Nanobody swaps against a Trp22 patch on a DUF2917 domain

Trp22 is the residue to look at first on this target, the DUF2917 domain-containing protein from Azovibrio restrictus. It is a broad aromatic side chain sitting on a strand among greasy neighbours: Leu4, Phe6, Leu8, Leu14, Leu16 and Leu70. Around that patch the chemistry changes. Lys12 and Arg15 bring positive charge, Glu17 brings negative charge, and Gly18 and Ala19 form a loop with almost no side chain.

Target sequence: MKTLSFTLEHGKLLRLEGAQAWEVRCQGGALMLSGPWPLGDVELHPGQSCTLPTAGLVLAEAWGASRLSLAPPADQPLRRSFAAAHVFQCS

The binder is a nanobody, a single antibody domain that makes most of its contacts through three loops, CDR1 to CDR3. Numbering here simply counts along each chain, so it won't match the standard antibody schemes.

Starting binder: QVQLQESGGGLVQAGGSLRLSCAASGNPSGLSLMGWYRQAPGKEREFVAAILGDVLTSYADSVKGRFTISRDNAKNTVYLQMNSLKPEDTAVYYCASILFGYWGQGTQVTVSS

A model of the two together, with the target as the first chain:
């Protein structure tokens, strides 16, 4: 699995669009995610992750100096095309 | 749909520099996470660099300190500045829209010793 890692300064705001089914994981600091339903507002603390349920615009704000990783969806293209995104969960 | 066109490849001596360009057009949501991958003969395609938005970059360990990814949003173009090139950097370099899994056609970089 190819995971990409990034470091964000406190208060830095990222715009991420088109990332449905990608996993965002907080590796350090804290991240506030915001986006259209069903995502809403989600706080991620170190070790927590969220599989993004939307291809729409997701904003990620770093609370404190933070680290995040992005992991691609499992290799299952048919699942990416399904309209079942409302059941995606953070863990 | 995203259309990607690489340019700037060529033959260069070890220790030299090249700048690759990737002109991107199409669906702007696919441009949030852009990157470069490379494939050497007989090897699998490997990650080189990524840029998220305008500000966050990630690099493969083998290129850190030598390569710099950047973008010019007015031109919808992503760049890879490659310095201190080594023969091991010889490969076809592909621009990618990473979130959508699209690739360009590639540009050949050959580093001679």
């Amino acid at each position: 699995m190819k995971t990409l890692s990034f470091t964000l300064e406190h208060g830095k705001l990222l715009r991420l669009e088109g990332a449905q089914a990608w996993e965002v994981r907080c590796q350090g600091g804290a991240l506030m995610l915001s986006g259209p339903w069903p995502l809403g507002d989600v706080e991620l603390h170190p070790g927590q992750s969220c599989t993004l349920p939307t291809a729409g615009l997701v904003l990620a704000e770093a609370w404190g100096a933070s680290r995040l990783s992005l992991a691609p969806p499992a290799d299952q293209p048919l699942r990416r095309s399904f309209a079942a995104a409302h059941v995606f969960q953070c863990s | 749909q995203v259309q990607l066109q690489e340019s700037g490849g060529g033959l260069v001596q070890a220790g030299g520099s090249l700048r690759l360009s990737c002109a991107a057009s199409g669906n702007p949501s696919g441009l949030s996470l852009m990157g470069w991958y490379r494939q050497a003969p007989g090897k699998e395609r490997e990650f080189v660099a990524a840029i998220l938005g305008d500000v966050l970059t990630s690099y493969a360990d083998s290129v850190k300190g030598r390569f710099t990814i950047s973008r010019d949003n007015a031109k919808n173009t992503v760049y890879l500045q490659m310095n201190s090139l080594k023969p091991e950097d010889t490969a076809v370099y592909y621009c990618a829209s990473i979130l959508f899994g699209y690739w360009g056609q590639g540009t050949q970089v050959t580093v001679s010793s």

In the starting model, binder Leu33, Leu52, Leu56, Ile98 and Leu99 cover the greasy strands, while Ser32 and Ser58 hydrogen-bond to the target's backbone at Glu17 and Ser5. Nothing here was measured: the structures are models, and every effect on binding is a computed judgement from how a structure predictor rated the interface. Each trial below is compared with the current lead, meaning the best design up to that point.

Trial 1 is Phe100Tyr, in CDR3. The binder's Phe100 rests against target Gly18. Phe100Tyr — predicted call: no real difference, so the starting design stays the current lead. Tyr100 still covers Gly18 and also reaches Glu17. The ring is kept and only a hydroxyl is added, which probably explains why so little changes.

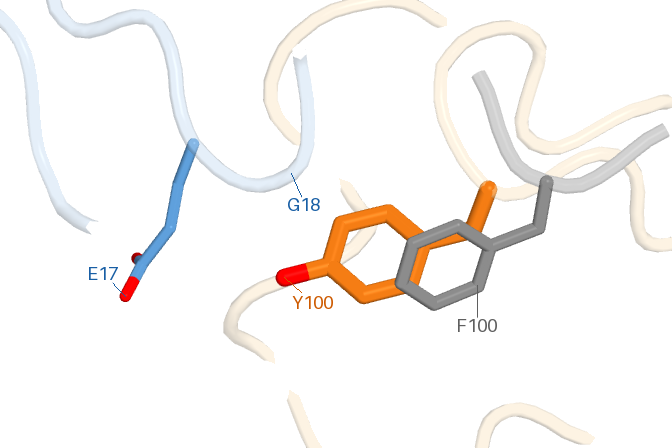
Phe100Tyr beside target Glu17 and Gly18, with the old side chain in gray, the new one in orange and the target's residues in blue. Only one of the repeated predictions is pictured each time, with dashes for its possible hydrogen bonds; a bond that most other predictions lack is treated as absent in the text.

Trial 2 is Leu33Glu, in CDR1. Leu33 lies against target Leu4. With Leu33Glu, the binder is predicted to bind the target less avidly, and the current lead is unchanged. The model finds no placement for Glu33 that it trusts. The likely reason is charge: a carboxylate gains nothing from a leucine and pays to lose its water.

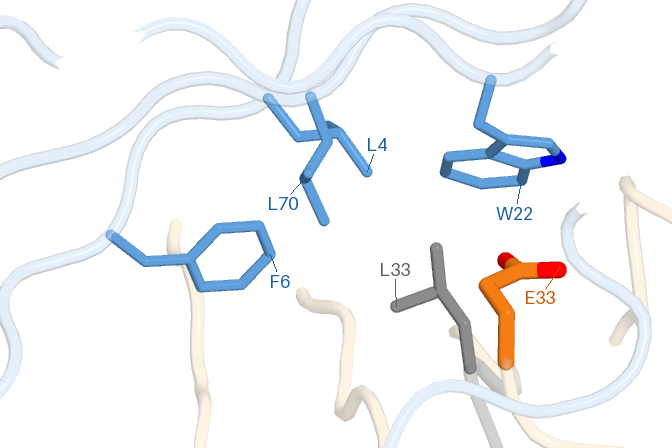
Leu33Glu near target Leu4, Phe6, Trp22 and Leu70.

Trial 3 is Gly53Asn, in CDR2. Gly53 has no side chain and makes no lasting contact with the target. Owing to Gly53Asn, the predicted complex strengthens, and this design becomes the current lead. The Asn53 side chain hydrogen-bonds to the backbone of target Arg15 and lies against that residue, while binder Leu52 also picks up Leu16. A polar side chain that can pair with exposed backbone is a plausible source of the gain.

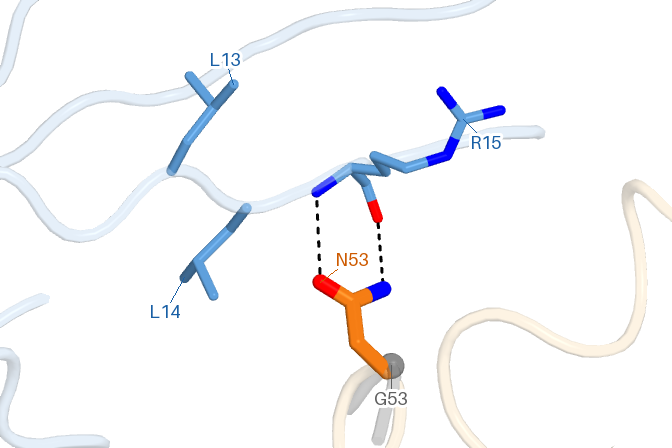
Gly53Asn near target Leu13, Leu14 and Arg15.

Trial 4 is Asn53Phe, at the same CDR2 position. Asn53 holds the backbone of target Arg15 through its hydrogen bond. Model output for Asn53Phe: badly impaired binding to the target, so Asn53 stays in the current lead. Phe53 gets no reliable placement. Phenylalanine can't make a side-chain hydrogen bond, so losing that link probably accounts for some of the damage.

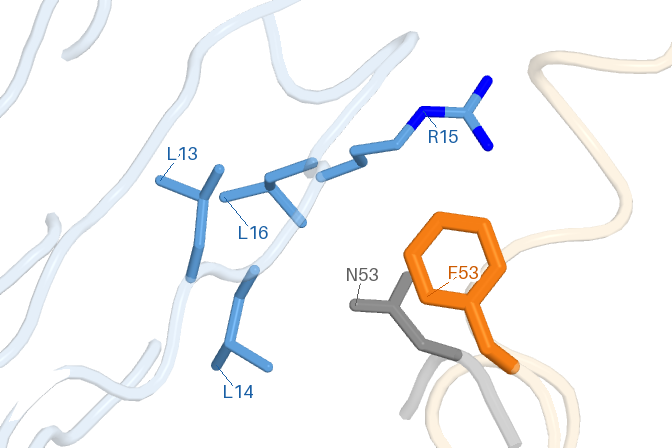
Asn53Phe near target Leu13, Leu14, Arg15 and Leu16.

Trial 5 combines Leu52Gln/Leu99Tyr/Gly101Tyr, one swap in CDR2 and two in CDR3. Leu52 covers target Phe6 and Leu16, Leu99 covers Ala19 and Trp22, and Gly101 has no lasting contact. Predicted binding after Leu52Gln/Leu99Tyr/Gly101Tyr is much weaker, and the current lead stands. None of the three new residues is placed with confidence. A polar Gln52 facing greasy target side chains may contribute, but the trial can't separate the swaps.

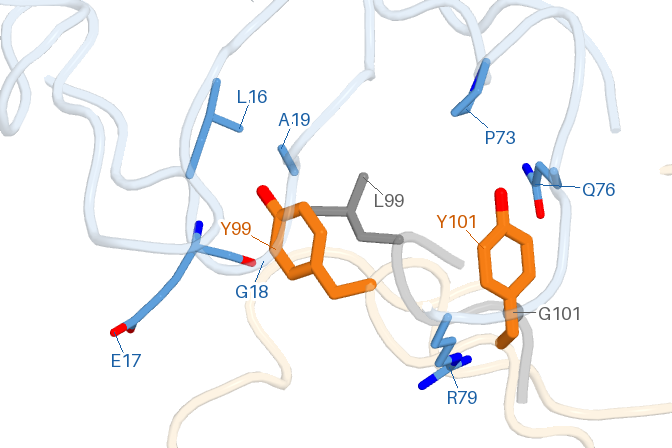
Leu99Tyr and Gly101Tyr, laid onto the earlier design's pose, near target Leu16, Glu17, Gly18, Ala19, Pro73, Gln76 and Arg79.

Trial 6 is Leu99Asn, in CDR3. Leu99 sits on target Ala19 and Trp22. Leu99Asn — predicted call: worse, and the current lead keeps Leu99. The model can't settle on a position for Asn99. A polar amide is probably a poor replacement for a greasy side chain next to a tryptophan.

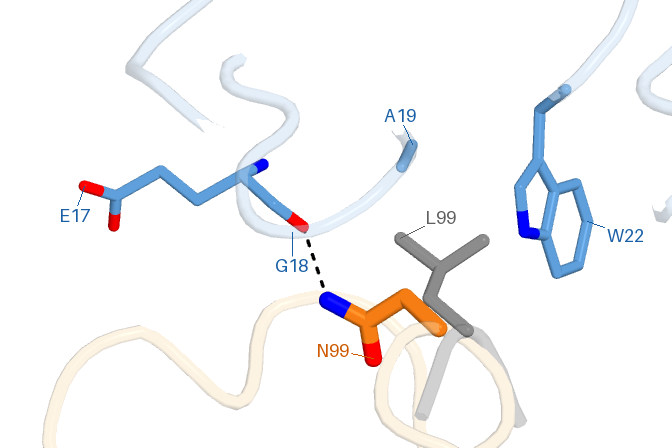
Leu99Asn near target Glu17, Gly18, Ala19 and Trp22.

Trial 7 is Leu99Phe, again at the CDR3 residue that touches target Ala19 and Trp22. With Leu99Phe, the binder is predicted to bind the target far more avidly, and this becomes the current lead. Phe99 keeps both contacts and adds Leu16, Gly18 and Leu70. Binder Ser32 now also hydrogen-bonds to the backbone of Arg15, though Ile98 lets go of Leu4. The larger, fully greasy ring likely covers more of the patch than leucine could.

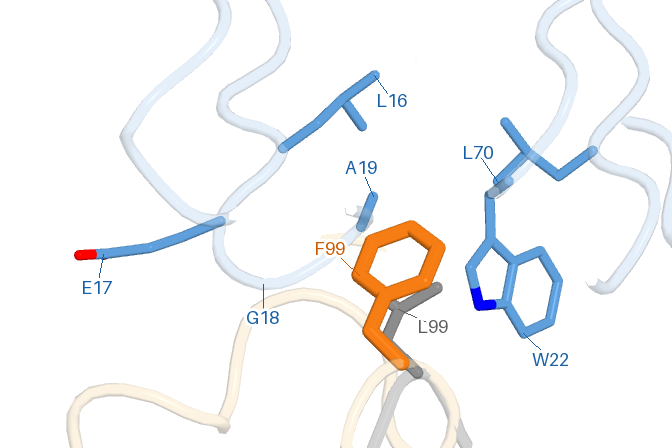
Leu99Phe near target Leu16, Glu17, Gly18, Ala19, Trp22 and Leu70.

Trial 8 combines Ser29Glu/Asn53Asp/Gly101Trp, one swap in each CDR. Ser29 rests on target Glu17, Asn53 hydrogen-bonds to the backbone of Arg15, and Gly101 only grazes Met1. Owing to Ser29Glu/Asn53Asp/Gly101Trp, the predicted complex weakens sharply, and the current lead is kept. Asp53 holds the old contacts and adds a salt bridge to Arg15, and Trp101 now covers Met1. Elsewhere, Phe99 loses Leu16 and binder Trp103 loses Met1. Glu29 sits near target Glu17, where like charges may repel, but the share of each swap is unknown.

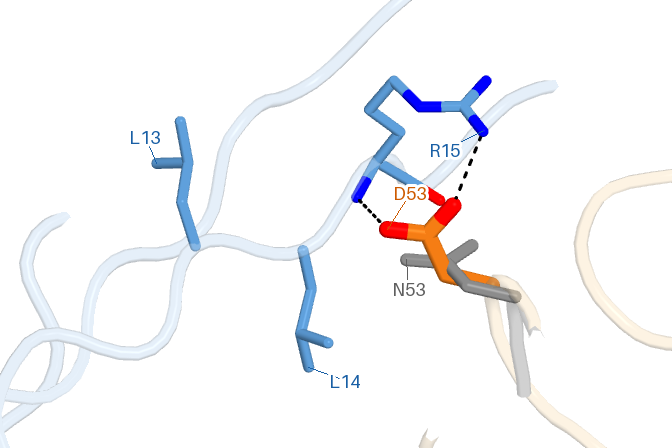
Asn53Asp near target Leu13, Leu14 and Arg15.

Trial 9 combines Leu33Ile/Asn53Lys/Phe100Leu, again one swap per CDR. Leu33 touches target Leu4, Asn53 holds Arg15, and Phe100 lies on Gly18. Model output for Leu33Ile/Asn53Lys/Phe100Leu: severely impaired binding to the target, leaving the current lead in place. No new side chain has a dependable position. Lys53 would bring positive charge towards Arg15, a plausible part of the problem, though the three swaps can't be told apart.

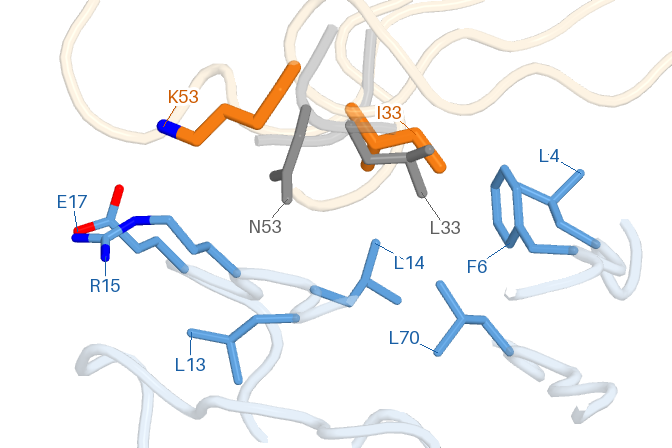
Leu33Ile and Asn53Lys near target Leu4, Phe6, Leu13, Leu14, Arg15, Glu17 and Leu70.

Trial 10 combines Leu56Thr/Ser58Ile/Phe99Tyr, two swaps in CDR2 and one in CDR3. Leu56 covers target Phe6, Leu8 and Leu14, Ser58 touches Phe6, and Phe99 spans Leu16, Gly18, Ala19, Trp22 and Leu70. Predicted binding after Leu56Thr/Ser58Ile/Phe99Tyr is far weaker, so the current lead doesn't change. Thr56 keeps only Phe6, while Ile58 adds Leu4. Tyr99 trades Leu16 for Glu17 and makes a backbone hydrogen bond to Trp22, and Leu52 gains Leu14. With so much contact surviving, the contacts don't explain the size of the drop.

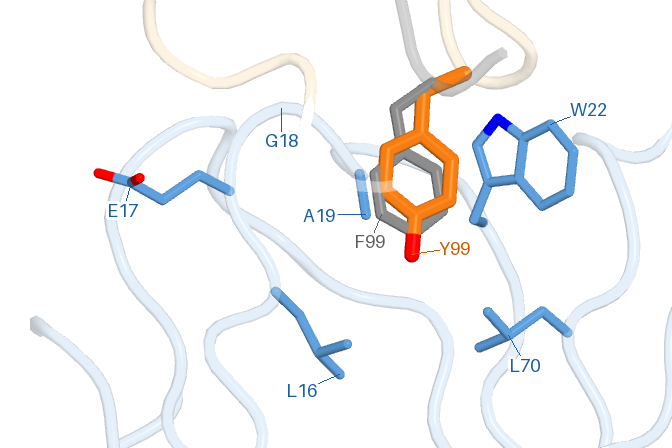
Phe99Tyr near target Leu16, Glu17, Gly18, Ala19, Trp22 and Leu70.

Trial 11 combines Ser32His/Ser58Asn/Phe99Tyr, one swap in each CDR. Ser32 hydrogen-bonds to the backbone of target Arg15 and Glu17, Ser58 touches Phe6, and Phe99 covers the patch around Trp22. Ser32His/Ser58Asn/Phe99Tyr — predicted call: much worse, and the current lead remains. All three new residues lack a placement worth trusting. His32 is much bulkier than serine and may not fit where the small hydroxyl did, but no single swap can be blamed.

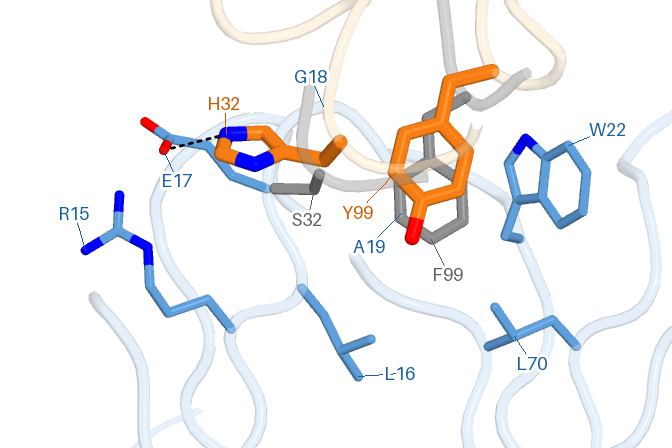
Phe99Tyr and Ser32His near target Arg15, Leu16, Glu17, Gly18, Ala19, Trp22 and Leu70.

Trial 12 is Leu52Phe, in CDR2. Leu52 lies on target Phe6 and Leu16. With Leu52Phe, the binder is predicted to bind the target about as well as before, and the current lead keeps Leu52. Phe52 retains both contacts and adds Leu14 and Leu70, and Ile98 regains Leu4. Against that, Ser32 loses its hydrogen bond to the Arg15 backbone and Leu33 loses Leu4. The gains and losses probably cancel.

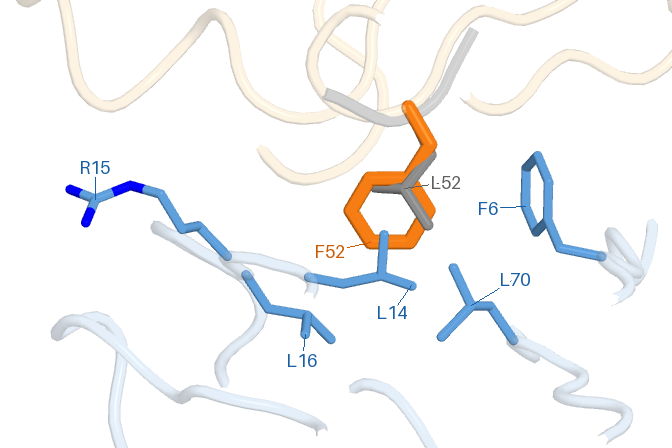
Leu52Phe near target Phe6, Leu14, Arg15, Leu16 and Leu70.

Trial 13 is Phe99Trp, in CDR3. Phe99 covers target Leu16, Gly18, Ala19, Trp22 and Leu70. Owing to Phe99Trp, the predicted complex weakens greatly, and Phe99 stays in the current lead. Oddly, Trp99 keeps every one of those contacts. Its side chain hydrogen-bonds to the backbone of Glu17 and its own backbone bonds to Trp22. Ser58 and Ile98 gain contacts too, while Ser32 loses its bond to Arg15. The contact list doesn't account for the drop; the extra bulk of tryptophan is a guess at the cause.

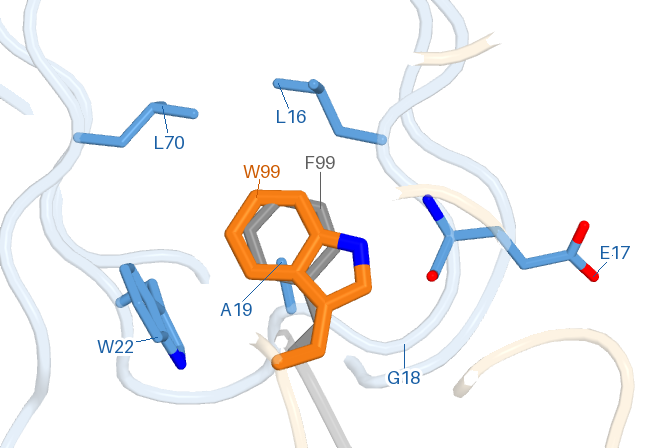
Phe99Trp near target Leu16, Glu17, Gly18, Ala19, Trp22 and Leu70.

Trial 14 combines Ala50Gly/Asn53Asp/Phe99Leu, two swaps in CDR2 and one in CDR3. Ala50 just brushes target Leu4 and Phe6, Asn53 holds the Arg15 backbone, and Phe99 covers the Trp22 patch. Model output for Ala50Gly/Asn53Asp/Phe99Leu: strongly impaired binding to the target, so the current lead is untouched. None of the new residues is confidently placed. Phe99Leu gives back the larger ring gained in trial 7, which likely costs something, but the other two swaps may matter as well.

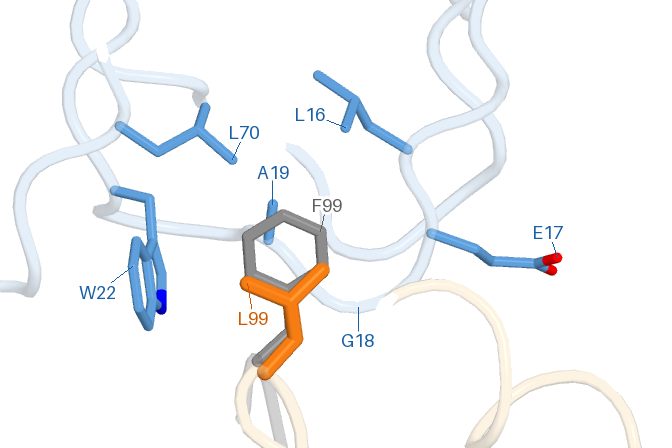
Phe99Leu near target Leu16, Glu17, Gly18, Ala19, Trp22 and Leu70.

Trial 15 combines Ser29His/Leu33Phe/Leu52Tyr, two swaps in CDR1 and one in CDR2. Ser29 rests on target Glu17, Leu33 on Leu4, and Leu52 on Phe6 and Leu16. Predicted binding after Ser29His/Leu33Phe/Leu52Tyr is much weaker, and the current lead holds. Again the model commits to no position for the new side chains. Since Leu52Phe alone was neutral, a ring at 52 isn't an obvious culprit; Tyr52's added hydroxyl, or either CDR1 swap, could be.

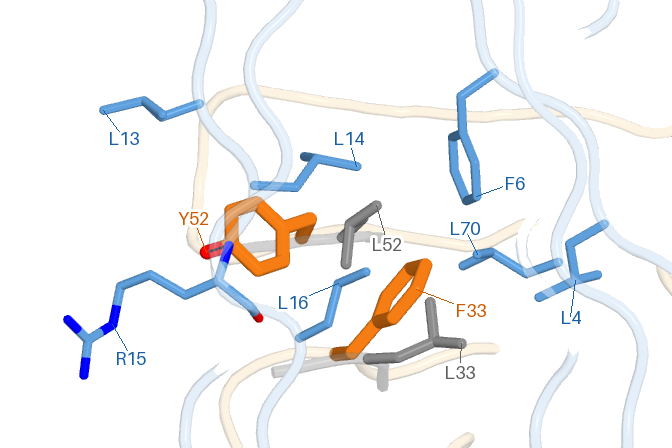
Leu52Tyr and Leu33Phe near target Leu4, Phe6, Leu13, Leu14, Arg15, Leu16 and Leu70.

Trial 16 combines Val55Glu/Phe100Tyr/Gly101Asn, one swap in CDR2 and two in CDR3. Val55 lies along target Lys12, Phe100 covers Gly18, and Gly101 only skims Met1. Val55Glu/Phe100Tyr/Gly101Asn — predicted call: better, and the trio becomes the current lead. Glu55 stays against Lys12 and forms a salt bridge with it, while Tyr100 and Asn101 touch what their predecessors did. Opposite charges meeting at Lys12 are the likeliest source of the gain, though the trio was never split.

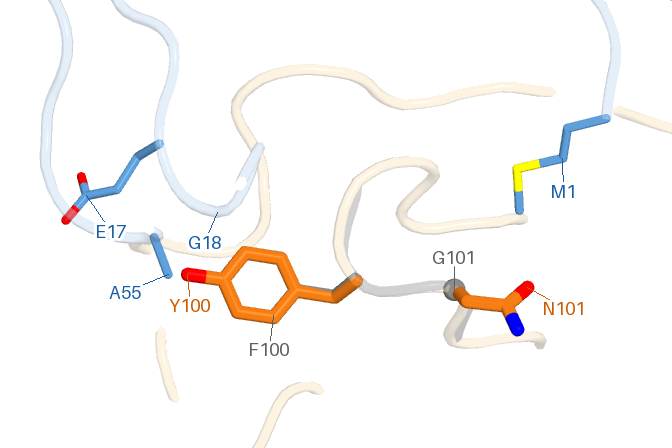
Phe100Tyr and Gly101Asn near target Met1, Glu17, Gly18 and Ala55.

Trial 17 combines Asp54Val/Leu56Thr/Ile98Leu, two swaps in CDR2 and one in CDR3. Asp54 has no lasting contact, Leu56 covers target Phe6, Leu8 and Leu14, and Ile98 touches Met1 and Trp22. With Asp54Val/Leu56Thr/Ile98Leu, the binder is predicted to bind the target more avidly, and the trio joins the current lead. Val54 still touches nothing steadily, Thr56 keeps only Phe6, and Leu98 matches Ile98. Around them, Leu33 gains Trp22, Leu52 gains Leu14 and Ser58 bonds to the Ser5 backbone, though Glu55 lies less closely along Lys12. The smaller Thr56 may let its neighbours settle in, but the credit can't be divided.

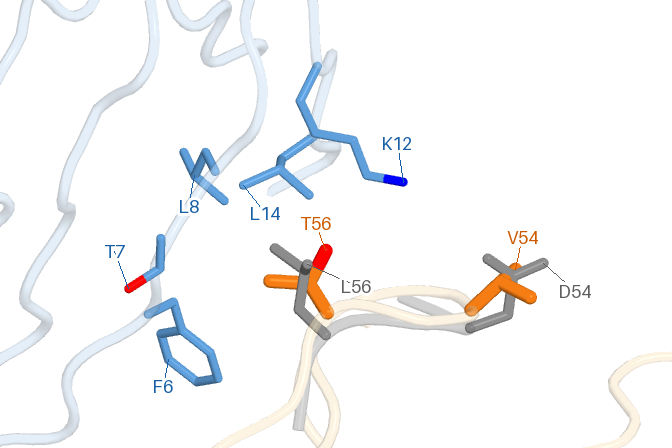
Leu56Thr and Asp54Val near target Phe6, Thr7, Leu8, Lys12 and Leu14.

That last design is the overall best, and it is predicted to bind far better than the starting one. It carries Gly53Asn, Asp54Val, Val55Glu, Leu56Thr, Ile98Leu, Leu99Phe, Phe100Tyr and Gly101Asn.

Final binder: QVQLQESGGGLVQAGGSLRLSCAASGNPSGLSLMGWYRQAPGKEREFVAAILNVETTSYADSVKGRFTISRDNAKNTVYLQMNSLKPEDTAVYYCASLFYNYWGQGTQVTVSS

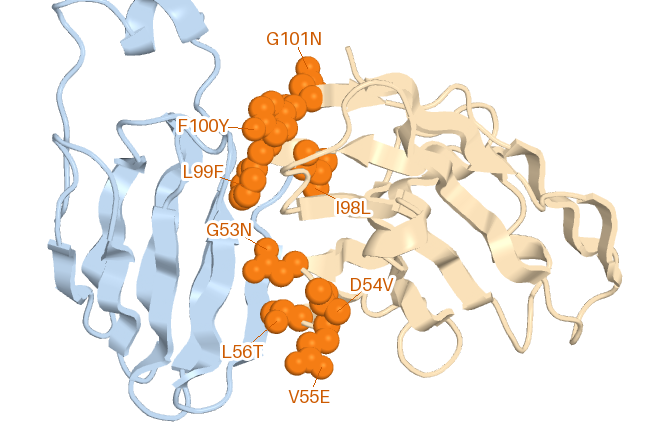
The whole final complex, with the target in pale blue, the binder in pale orange and the side chains that differ from the start as orange spheres.

So what does this target want? The predictions favor a greasy centre with polar contacts at its edge. Position 99 matters most clearly: phenylalanine suits the Trp22 patch, whereas asparagine and tryptophan each lose on their own, and tyrosine appears only in losing sets. Position 52 should stay greasy, with leucine and phenylalanine about equal. Position 33 favors leucine; glutamate there is predicted to hurt, and isoleucine and phenylalanine were only seen in losing combinations. At 53, asparagine is the choice for reaching the Arg15 backbone. Phenylalanine fails there alone, while aspartate and lysine remain unproven because they came with other swaps. Keep the small serines at 32 and 58 for their backbone hydrogen bonds, though the evidence against replacing them is also from combinations. A glutamate at 55 looks well matched to Lys12, and either phenylalanine or tyrosine seems fine at 100. Threonine at 56 sits in both a losing and a winning set, so treat it as tolerated rather than required. Above all, avoid putting charge or a polar amide against the greasy strands, and don't assume that more contacts mean a better predicted binder: Phe99Trp had plenty and still fell well behind.